# A minibinder against a Clostridium DUF3168 protein

The starting design was a 72-residue minibinder that rested two helices and a loop against its target, a DUF3168 domain-containing protein from Clostridium. The structures and binding outcomes described here all came from computer models, and none was measured.

The target sequence, possibly a single domain of the protein: MSKTIELRKLIVKLLKEVNKSVFYENANDKAEYPYIVYNLDNMNTVNYPRNDIILTIDVWDRNKDTVTVETLADKIEDILNMLNKPNEKSFPTFYLEDRMSIDDEDPLIRRRQLKFKIENYYIGG

The starting binder: NPSREVRKLPIPEFVEEVLKSGETGIIFELDEKKRILSATFPDGRKYAAPFLKKNLENIKLLKKILKKKYGQ

Structure prediction before any mutation:
Amino acid sequence: MSKTIELRKLIVKLLKEVNKSVFYENANDKAEYPYIVYNLDNMNTVNYPRNDIILTIDVWDRNKDTVTVETLADKIEDILNMLNKPNEKSFPTFYLEDRMSIDDEDPLIRRRQLKFKIENYYIGG
Amino acid sequence: NPSREVRKLPIPEFVEEVLKSGETGIIFELDEKKRILSATFPDGRKYAAPFLKKNLENIKLLKKILKKKYGQ
Repeated sequence: MSKTIELRKLIVKLLKEVNKSVFYENANDKAEYPYIVYNLDNMNTVNYPRNDIILTIDVWDRNKDTVTVETLADKIEDILNMLNKPNEKSFPTFYLEDRMSIDDEDPLIRRRQLKFKIENYYIGG
Repeated sequence: NPSREVRKLPIPEFVEEVLKSGETGIIFELDEKKRILSATFPDGRKYAAPFLKKNLENIKLLKKILKKKYGQ
């Protein structure tokens, strides 16, 4: 099975511990708040024995306050930051690089974006 | 003797040293109470990598995997 697909399966599993609604790349038009969207981008610094990947996670809510969106972002940070998660073939490590609030034209929309660097070591070789 | 001094590394750099070495016969030790994973290479070099409590079970698994492939 693809190393990329294995990493996506791990990320979805971890994010679903935080919220039921998790989407890769795009939420559909009928996604109910709160929901999580994540993206993976290769940094293309392919150096044996690892691959570097940027994981971008957006937490979306619609609410008069920010309690829910902040709570979900905090949980994501707690689970992922400095996580070491081996399997038989790979060893991803997760490092929080940035966390920011993103404003929307709709003042009830609450968005928090987290960026993690994943250093994915190939230990299965 | 400098080759017997323990060098501290973060877990990712610890793993990188094992992988890049191309060596087998490495002795891995895990101190669960202090949360330190150690590797002693055949030439006597020793690395120690502290890890967070949340990673304890994951580091146990990492040790099993590394020992299987690079251990004695």

The binder's first helix lay across the target's F91, T93, Y95 and Y121 and reached its P49 and R50. A binder loop containing L52, K54 and N55 ran beside the target from D78 to N84. The second helix continued along the target's N84 to E88 and ended near its I123 and G124.

In each trial, a script made one or two replacements in the best binder so far, the incumbent, and the variant was compared with it.

## The ends of the two helices

Trial 1 replaced Y with G at position 70, and predicted binding was weaker. The tyrosine had only grazed the target's I123, and glycine made no lasting contact. Farther away, the binder's E16 lost its salt bridge to the target's R50, and both E16 and L19 lost interactions with the target's Y121. Glycine favors helices poorly, so it may have unsettled the binder's fold or seating. The starting design remained the incumbent.

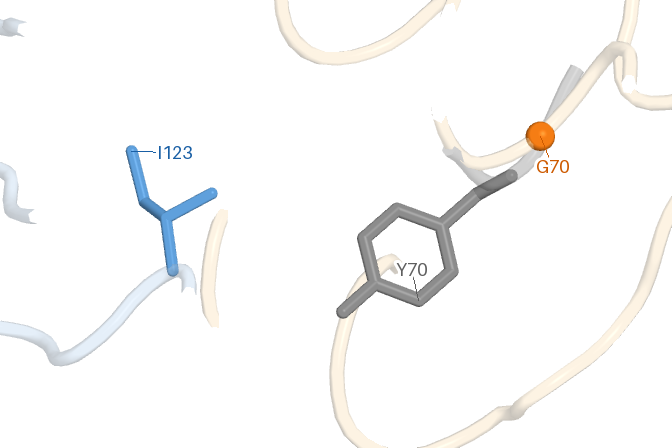
Y to G at position 70 near the target's I123, with the old side chain in gray, the new one in orange and target residues in blue. Here and below, any dashes link polar atoms that lie close in one sampled model; only those that persist from model to model count as bonds in the text.

Trial 2 changed P to N at position 12, in the first helix, and was predicted to stabilize the complex. Proline had packed against the target's T93, Y95 and Y121. Asparagine kept the packing and backbone hydrogen bond with Y121 while adding hydrogen bonds to the target's Y95 and E119. This patch offers polar groups that a proline ring cannot pair with, which probably explains the gain. The variant became the incumbent.

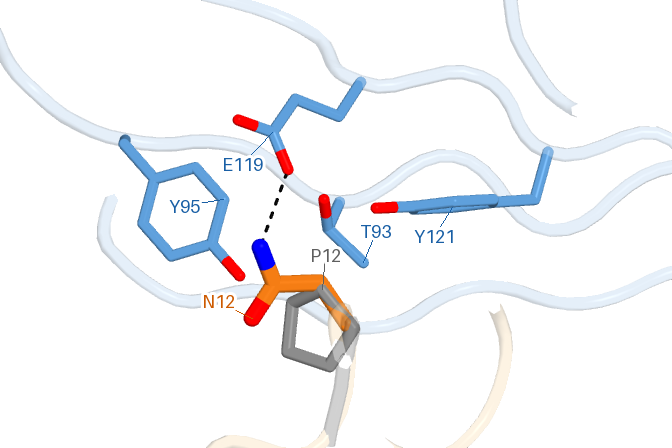
P to N at position 12, with the target's T93, Y95, E119 and Y121.

## The loop and the second helix

Trial 3 combined K to D at position 20 with N to S at position 55. Predicted binding was much weaker. The binder's K20 had rested on the target's P49, which aspartate scarcely reached. In the loop, N55 had hydrogen-bonded to the backbone of the target's M82 and N84 and packed against L83 and N84. The shorter serine kept only a hydrogen bond to the N84 side chain. The loop's losses looked more serious, but this trial could not separate the two replacements, and both were dropped.

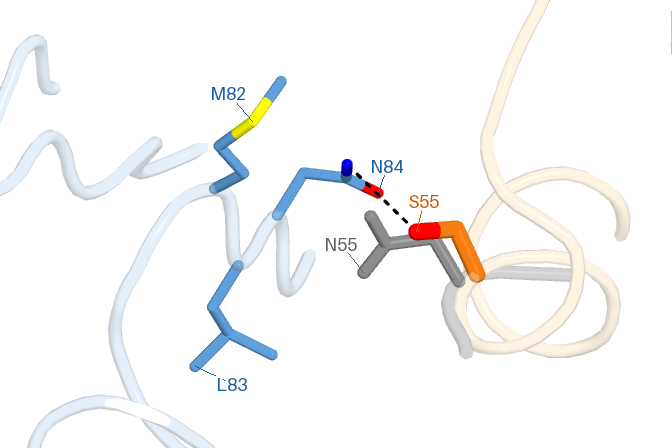
N to S at position 55, with the target's M82, L83 and N84.

In trial 4, I to Q at position 65 was predicted to destabilize the complex. Isoleucine had packed from the second helix onto the target's N87, E88 and I123. Glutamine still touched I123 and formed a hydrogen bond to the N87 backbone, but the binder's I11, I59 and L62 all lost packing contacts. A polar amide apparently fitted this spot less well than a hydrophobic side chain, and I65 stayed.

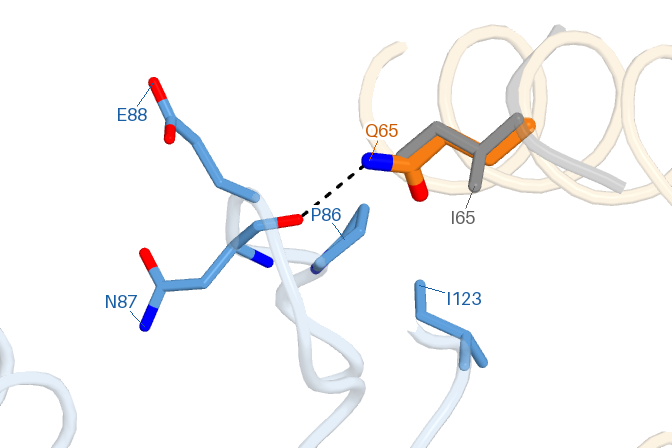
I to Q at position 65, with the target's P86, N87, E88 and I123.

Trial 5 paired I to V at position 65 with K to R at position 69, leaving predicted binding about the same. Valine gave up the target's N87 but remained on E88 and I123. Arginine kept the lysine's hydrogen bond to the backbone of the target's G124 and also packed against that residue. Both replacements preserved the original chemistry, and neither was adopted.

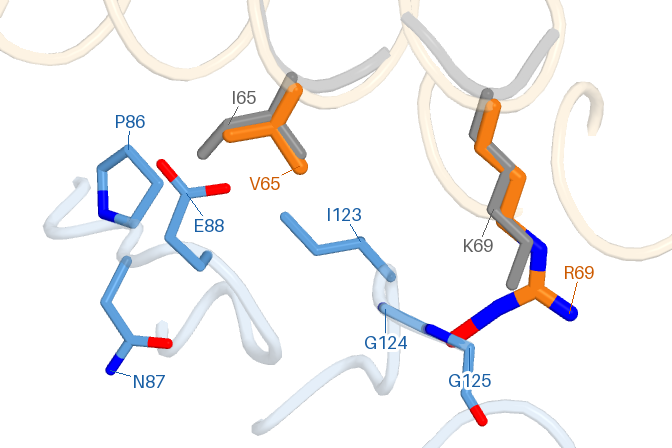
I to V at position 65 and K to R at position 69, with the target's P86 to E88 and I123 to G125.

Trial 6 made K to R at position 69 alone, with no appreciable change in predicted binding. The hydrogen bond moved from the backbone of the target's G124 to that of I123, and arginine packed on G124. Either long, positive side chain seemed able to reach this end of the target, and the incumbent kept its lysine.

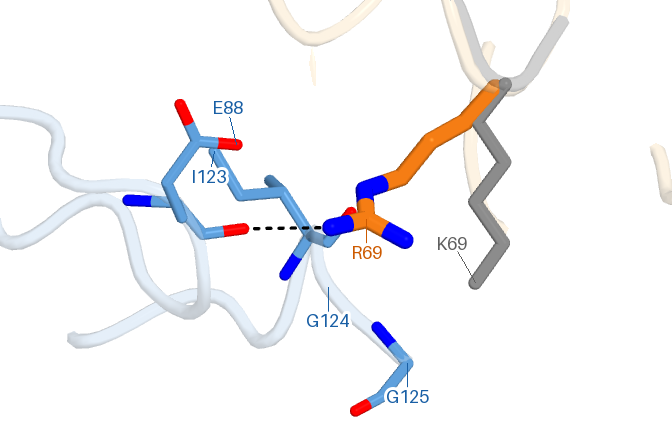
K to R at position 69, with the target's E88, I123, G124 and G125.

## The first helix and the loop before it

Trial 7 exchanged K for H at position 8, and the predicted stability of the complex hardly moved. Neither side chain made steady contact with the target from this loop, so there was probably little to gain or lose. The incumbent was unchanged.

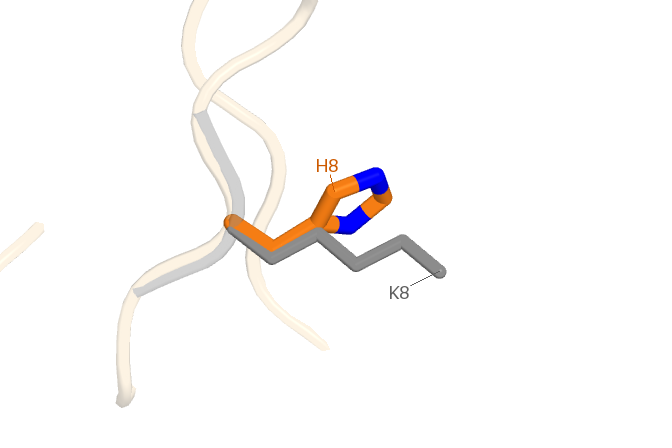
K to H at position 8, with no target residue close enough to draw.

Trial 8 brought together P to T at position 10 and L to I at position 19. Predicted binding was stronger. Position 10 had no steady target contact before or after. At position 19, isoleucine kept the leucine's packing on the target's P49 and I123, but lost its contact with Y121 and a backbone hydrogen bond to Y48.

Nearby, the binder's N12 gained a hydrogen bond to the target's T93 and packing on T93 and Y95, although N12 and E16 both lost hydrogen bonds to Y121. The first helix may have settled into a better position, but the contacts did not reveal which replacement was responsible. Both joined N12 in the new incumbent.

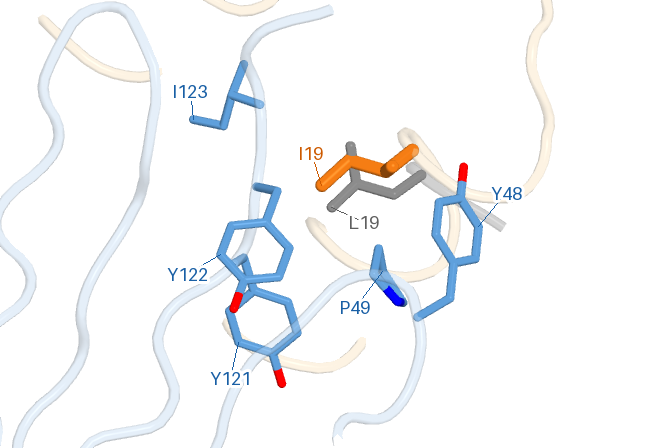
L to I at position 19, with the target's Y48, P49, Y121, Y122 and I123.

## Across the binding face

Trial 9 joined N to S at position 55 with Y to L at position 70, and the pair was predicted to destabilize the complex substantially. Serine again lost the hydrogen bonds to the backbone of the target's M82 and N84, while leucine lost the tyrosine's faint contact with the target's I123. The binder's E16 also parted from the target's R50. Serine at 55 had now appeared in two large setbacks, each with a different partner. Neither replacement was kept.

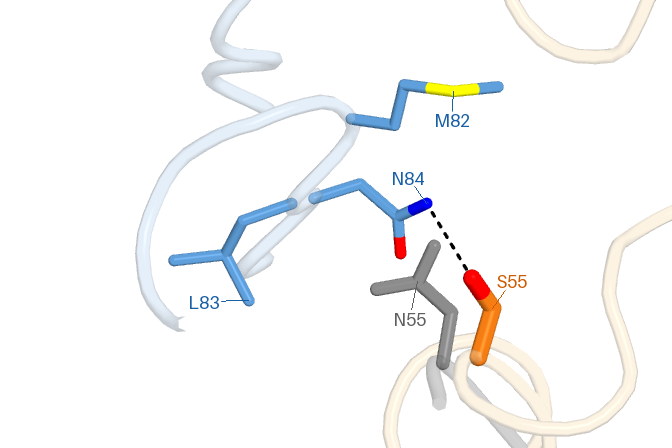
N to S at position 55, beside the target's M82, L83 and N84.

Trial 10 changed E to R at position 16 and K to L at position 69. Predicted binding became far weaker. Arginine still packed on the target's P49 and Y121, but it put a positive charge next to the target's R50, where glutamate had formed a salt bridge. Leucine kept contact with the target's I123 and lost G124. Charge repulsion was the likeliest cause, though it was not tested separately, and the incumbent stood.

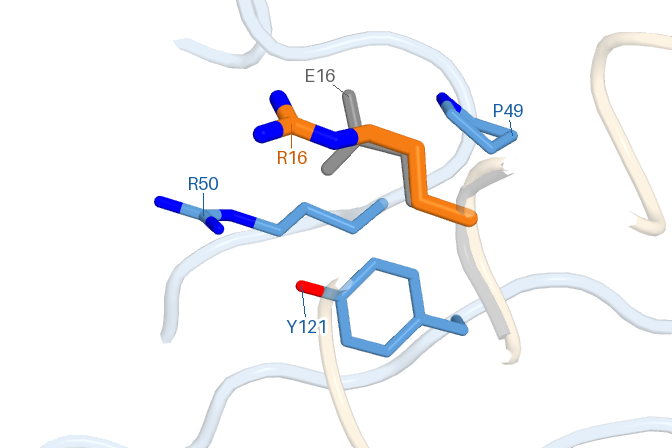
E to R at position 16, with the target's P49, R50 and Y121.

Trial 11 applied K to R at position 69 to the updated incumbent, and predicted binding held level. Arginine packed on the target's I123 and G124 just as lysine had. With no evident advantage, it was not carried forward.

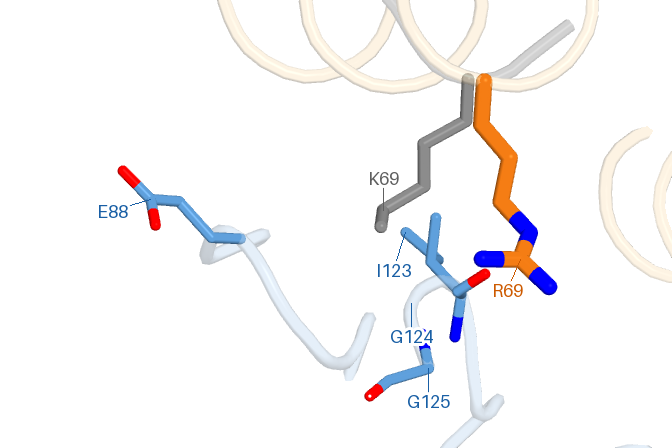
K to R at position 69, beside the target's E88 and I123 to G125.

In trial 12, I to D at position 11 came with L to I at position 52. Predicted binding was much weaker, and the model could not place the binder with confidence. In the incumbent, I11 had packed on the target's F91 and L52 on its M82. Pressing a charged aspartate against an aromatic ring would plausibly cost more than exchanging leucine for its isomer, but without a reliable structure that remained a guess. Both replacements were discarded.

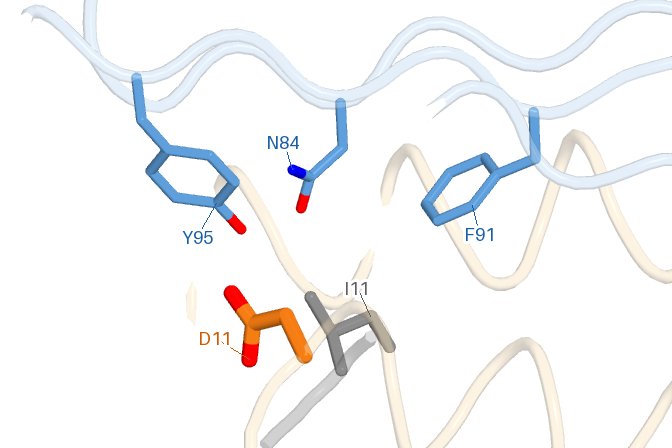
I to D at position 11, with the variant laid onto the earlier design's pose and the target's N84, F91 and Y95 drawn.

Trial 13 made I to M at position 19 and N to W at position 55, which together were predicted to destabilize the complex severely. Methionine added the target's Y121 and Y122 to the contacts isoleucine had made. Tryptophan packed on the target's M82 and N84 and kept a hydrogen bond to the M82 backbone, but lost the hydrogen bonds to N84. The neighboring binder residue L52 also came off M82. The bulky ring may have disrupted the loop, although the pairing left methionine's effect unknown. The incumbent was retained.

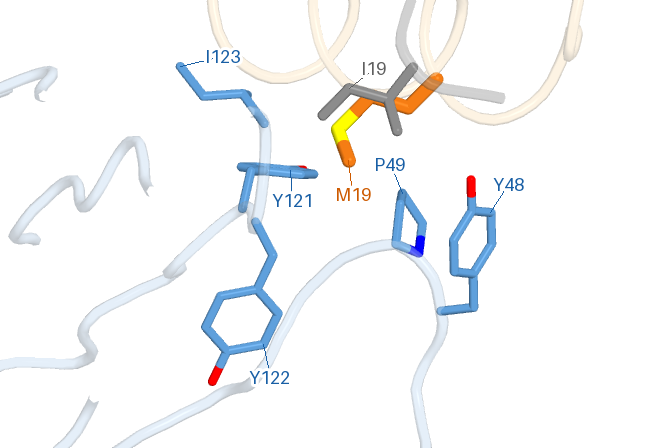
I to M at position 19, with the target's Y48, P49, Y121, Y122 and I123.

## The binder's loops

Trial 14 replaced R with G at position 4 and was essentially neutral for predicted binding. Neither residue had a lasting contact with the target from this spot near the binder's N-terminus. R4 was kept.

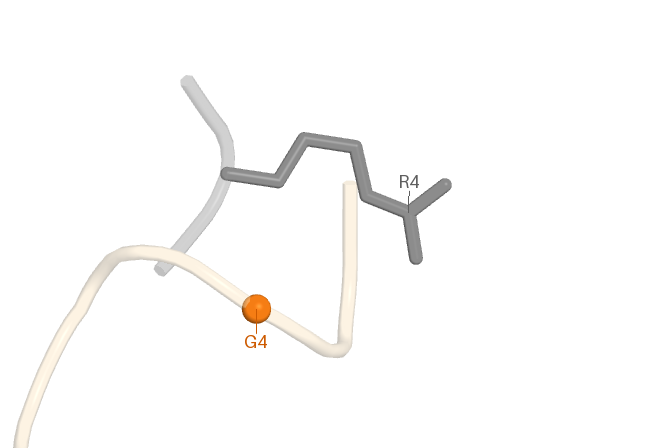
R to G at position 4, with the old binder laid onto the new pose and no target residue near enough to draw.

With trial 15, N to Y at position 55, predicted binding was far weaker. Tyrosine packed along the target's M82, L83 and N84 and hydrogen-bonded to the backbone of M82 and L83. Like tryptophan, however, it lost the hydrogen bonds to N84. The binder's K54 also lost its bond to the backbone of the target's N81, and N58 stopped packing on N84. More surface apparently could not substitute for the amide's fit, so N55 stayed.

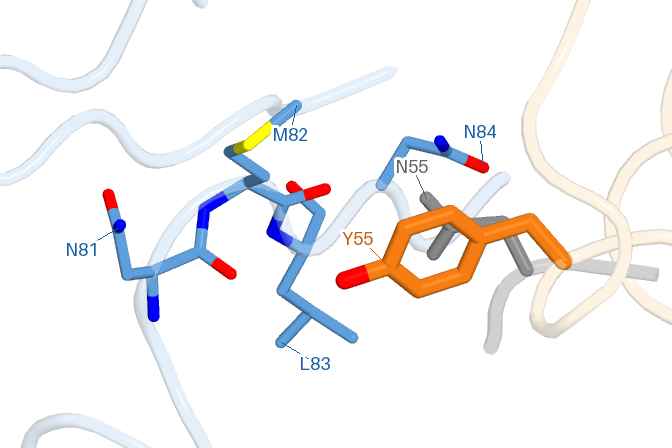
N to Y at position 55, with the target's N81, M82, L83 and N84.

Trial 16 made N to S at position 55 on its own, and this was predicted to destabilize the complex greatly. As before, serine held only the side chain of the target's N84. This replacement was therefore sufficient for a large loss, and could account for trials 3 and 9. Serine, tyrosine and tryptophan had all lost the hydrogen bond to the N84 backbone, suggesting that asparagine's length and its ability to both donate and accept hydrogen bonds mattered here. The incumbent was unchanged.

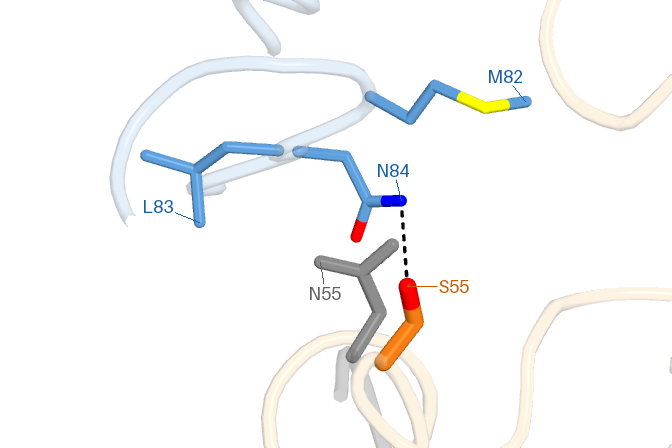
N to S at position 55, shown against the target's M82, L83 and N84.

## Along both helices

Trial 17, I to V at position 65, left predicted binding much as it had been. The smaller side chain lost the target's P86 and N87 but retained E88 and I123, and the binder's L66 gained contact with I123. A smaller hydrophobic residue seemed adequate, though it did not displace isoleucine.

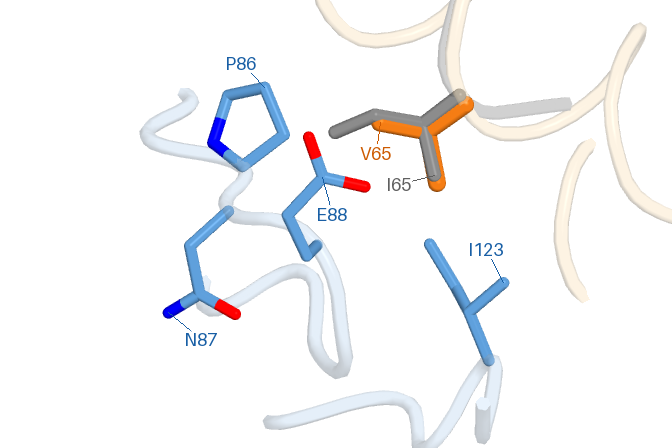
I to V at position 65, with the target's P86, N87, E88 and I123.

Trial 18 combined E to M at position 16 with K to N at position 69, and predicted binding stayed about even. Methionine gave up the salt bridge but packed on the target's P49, R50 and Y121. Asparagine touched the target's I123 without reaching G124. New interactions, including a salt bridge from the binder's K68 to the target's E88, may have compensated. Set beside trial 10, this suggested that losing the bridge to R50 was tolerable, whereas facing R50 with a like charge was costly. Neither replacement was adopted.

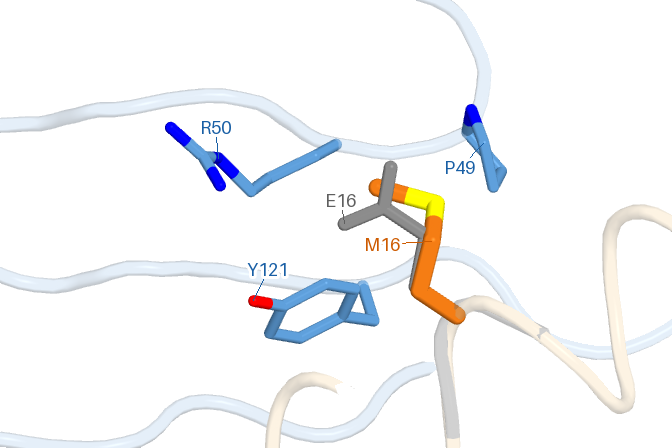
E to M at position 16, with the target's P49, R50 and Y121.

Trial 19 made K to A at position 20 and I to M at position 65, with little effect on the predicted stability of the complex. Alanine lost the lysine's contacts with the target's Y48 and P49. Methionine packed on the target's P86 and I123 but left N87 and E88. The result fitted the idea that position 20 contributed little and that position 65 accepted several hydrophobic shapes. The incumbent stayed in place.

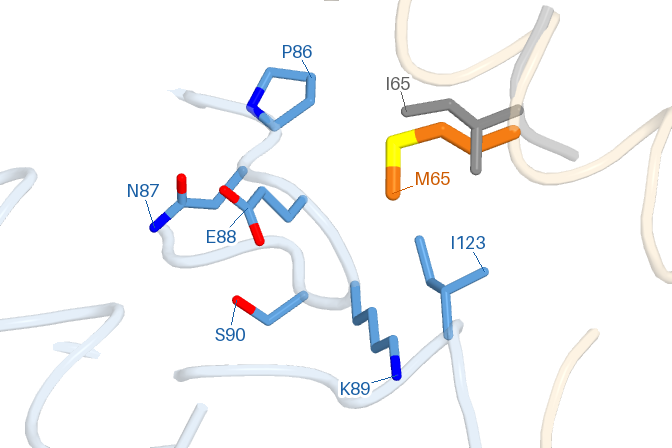
I to M at position 65, with the target's P86 to S90 and I123.

## The whole interface

The best design overall was the incumbent from trial 8, carrying P to T at position 10, P to N at position 12 and L to I at position 19. Its predicted binding was stronger than the starting design's, and its interface was modelled with confidence.

The final binder: NPSREVRKLTINEFVEEVIKSGETGIIFELDEKKRILSATFPDGRKYAAPFLKKNLENIKLLKKILKKKYGQ

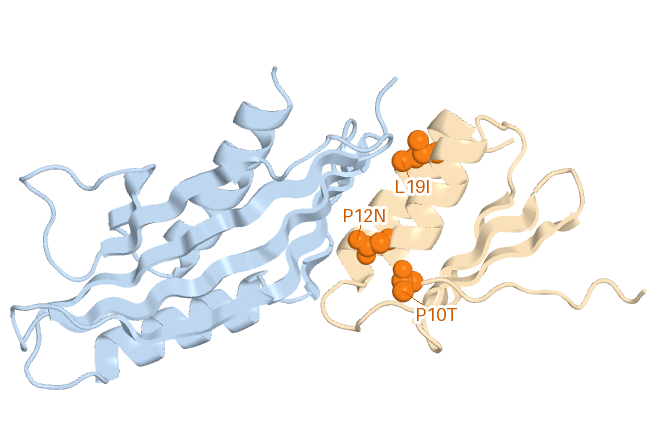
The final complex, with the target in pale blue, the binder in pale orange and the side chains that differ from the start as orange spheres.

Against this target, the predictions favored two well-fitted asparagines. Binder N55 paired with the backbone of the target's M82 and N84, and neither a smaller polar residue nor an aromatic ring could stand in for it. Binder N12 improved on proline where the target's T93, Y95 and E119 offered hydrogen bonds.

Around them, the favored design put hydrophobic side chains on the target's nonpolar surfaces: binder I11, V15 and L62 on F91, I19 on P49 and I123, and L52 on M82. Several of these were never varied, and the rest only in pairs. At position 65, isoleucine, valine and methionine all appeared acceptable, while glutamine was disfavored. Position 16 suited glutamate or, in one paired trial, methionine. Positions 4, 8, 20 and 69 tolerated change without gain.

The predictions argued against replacing N55 or putting glycine at position 70. Less directly, they warned against a positive charge at position 16, facing the target's R50, and an aspartate at position 11, facing its F91.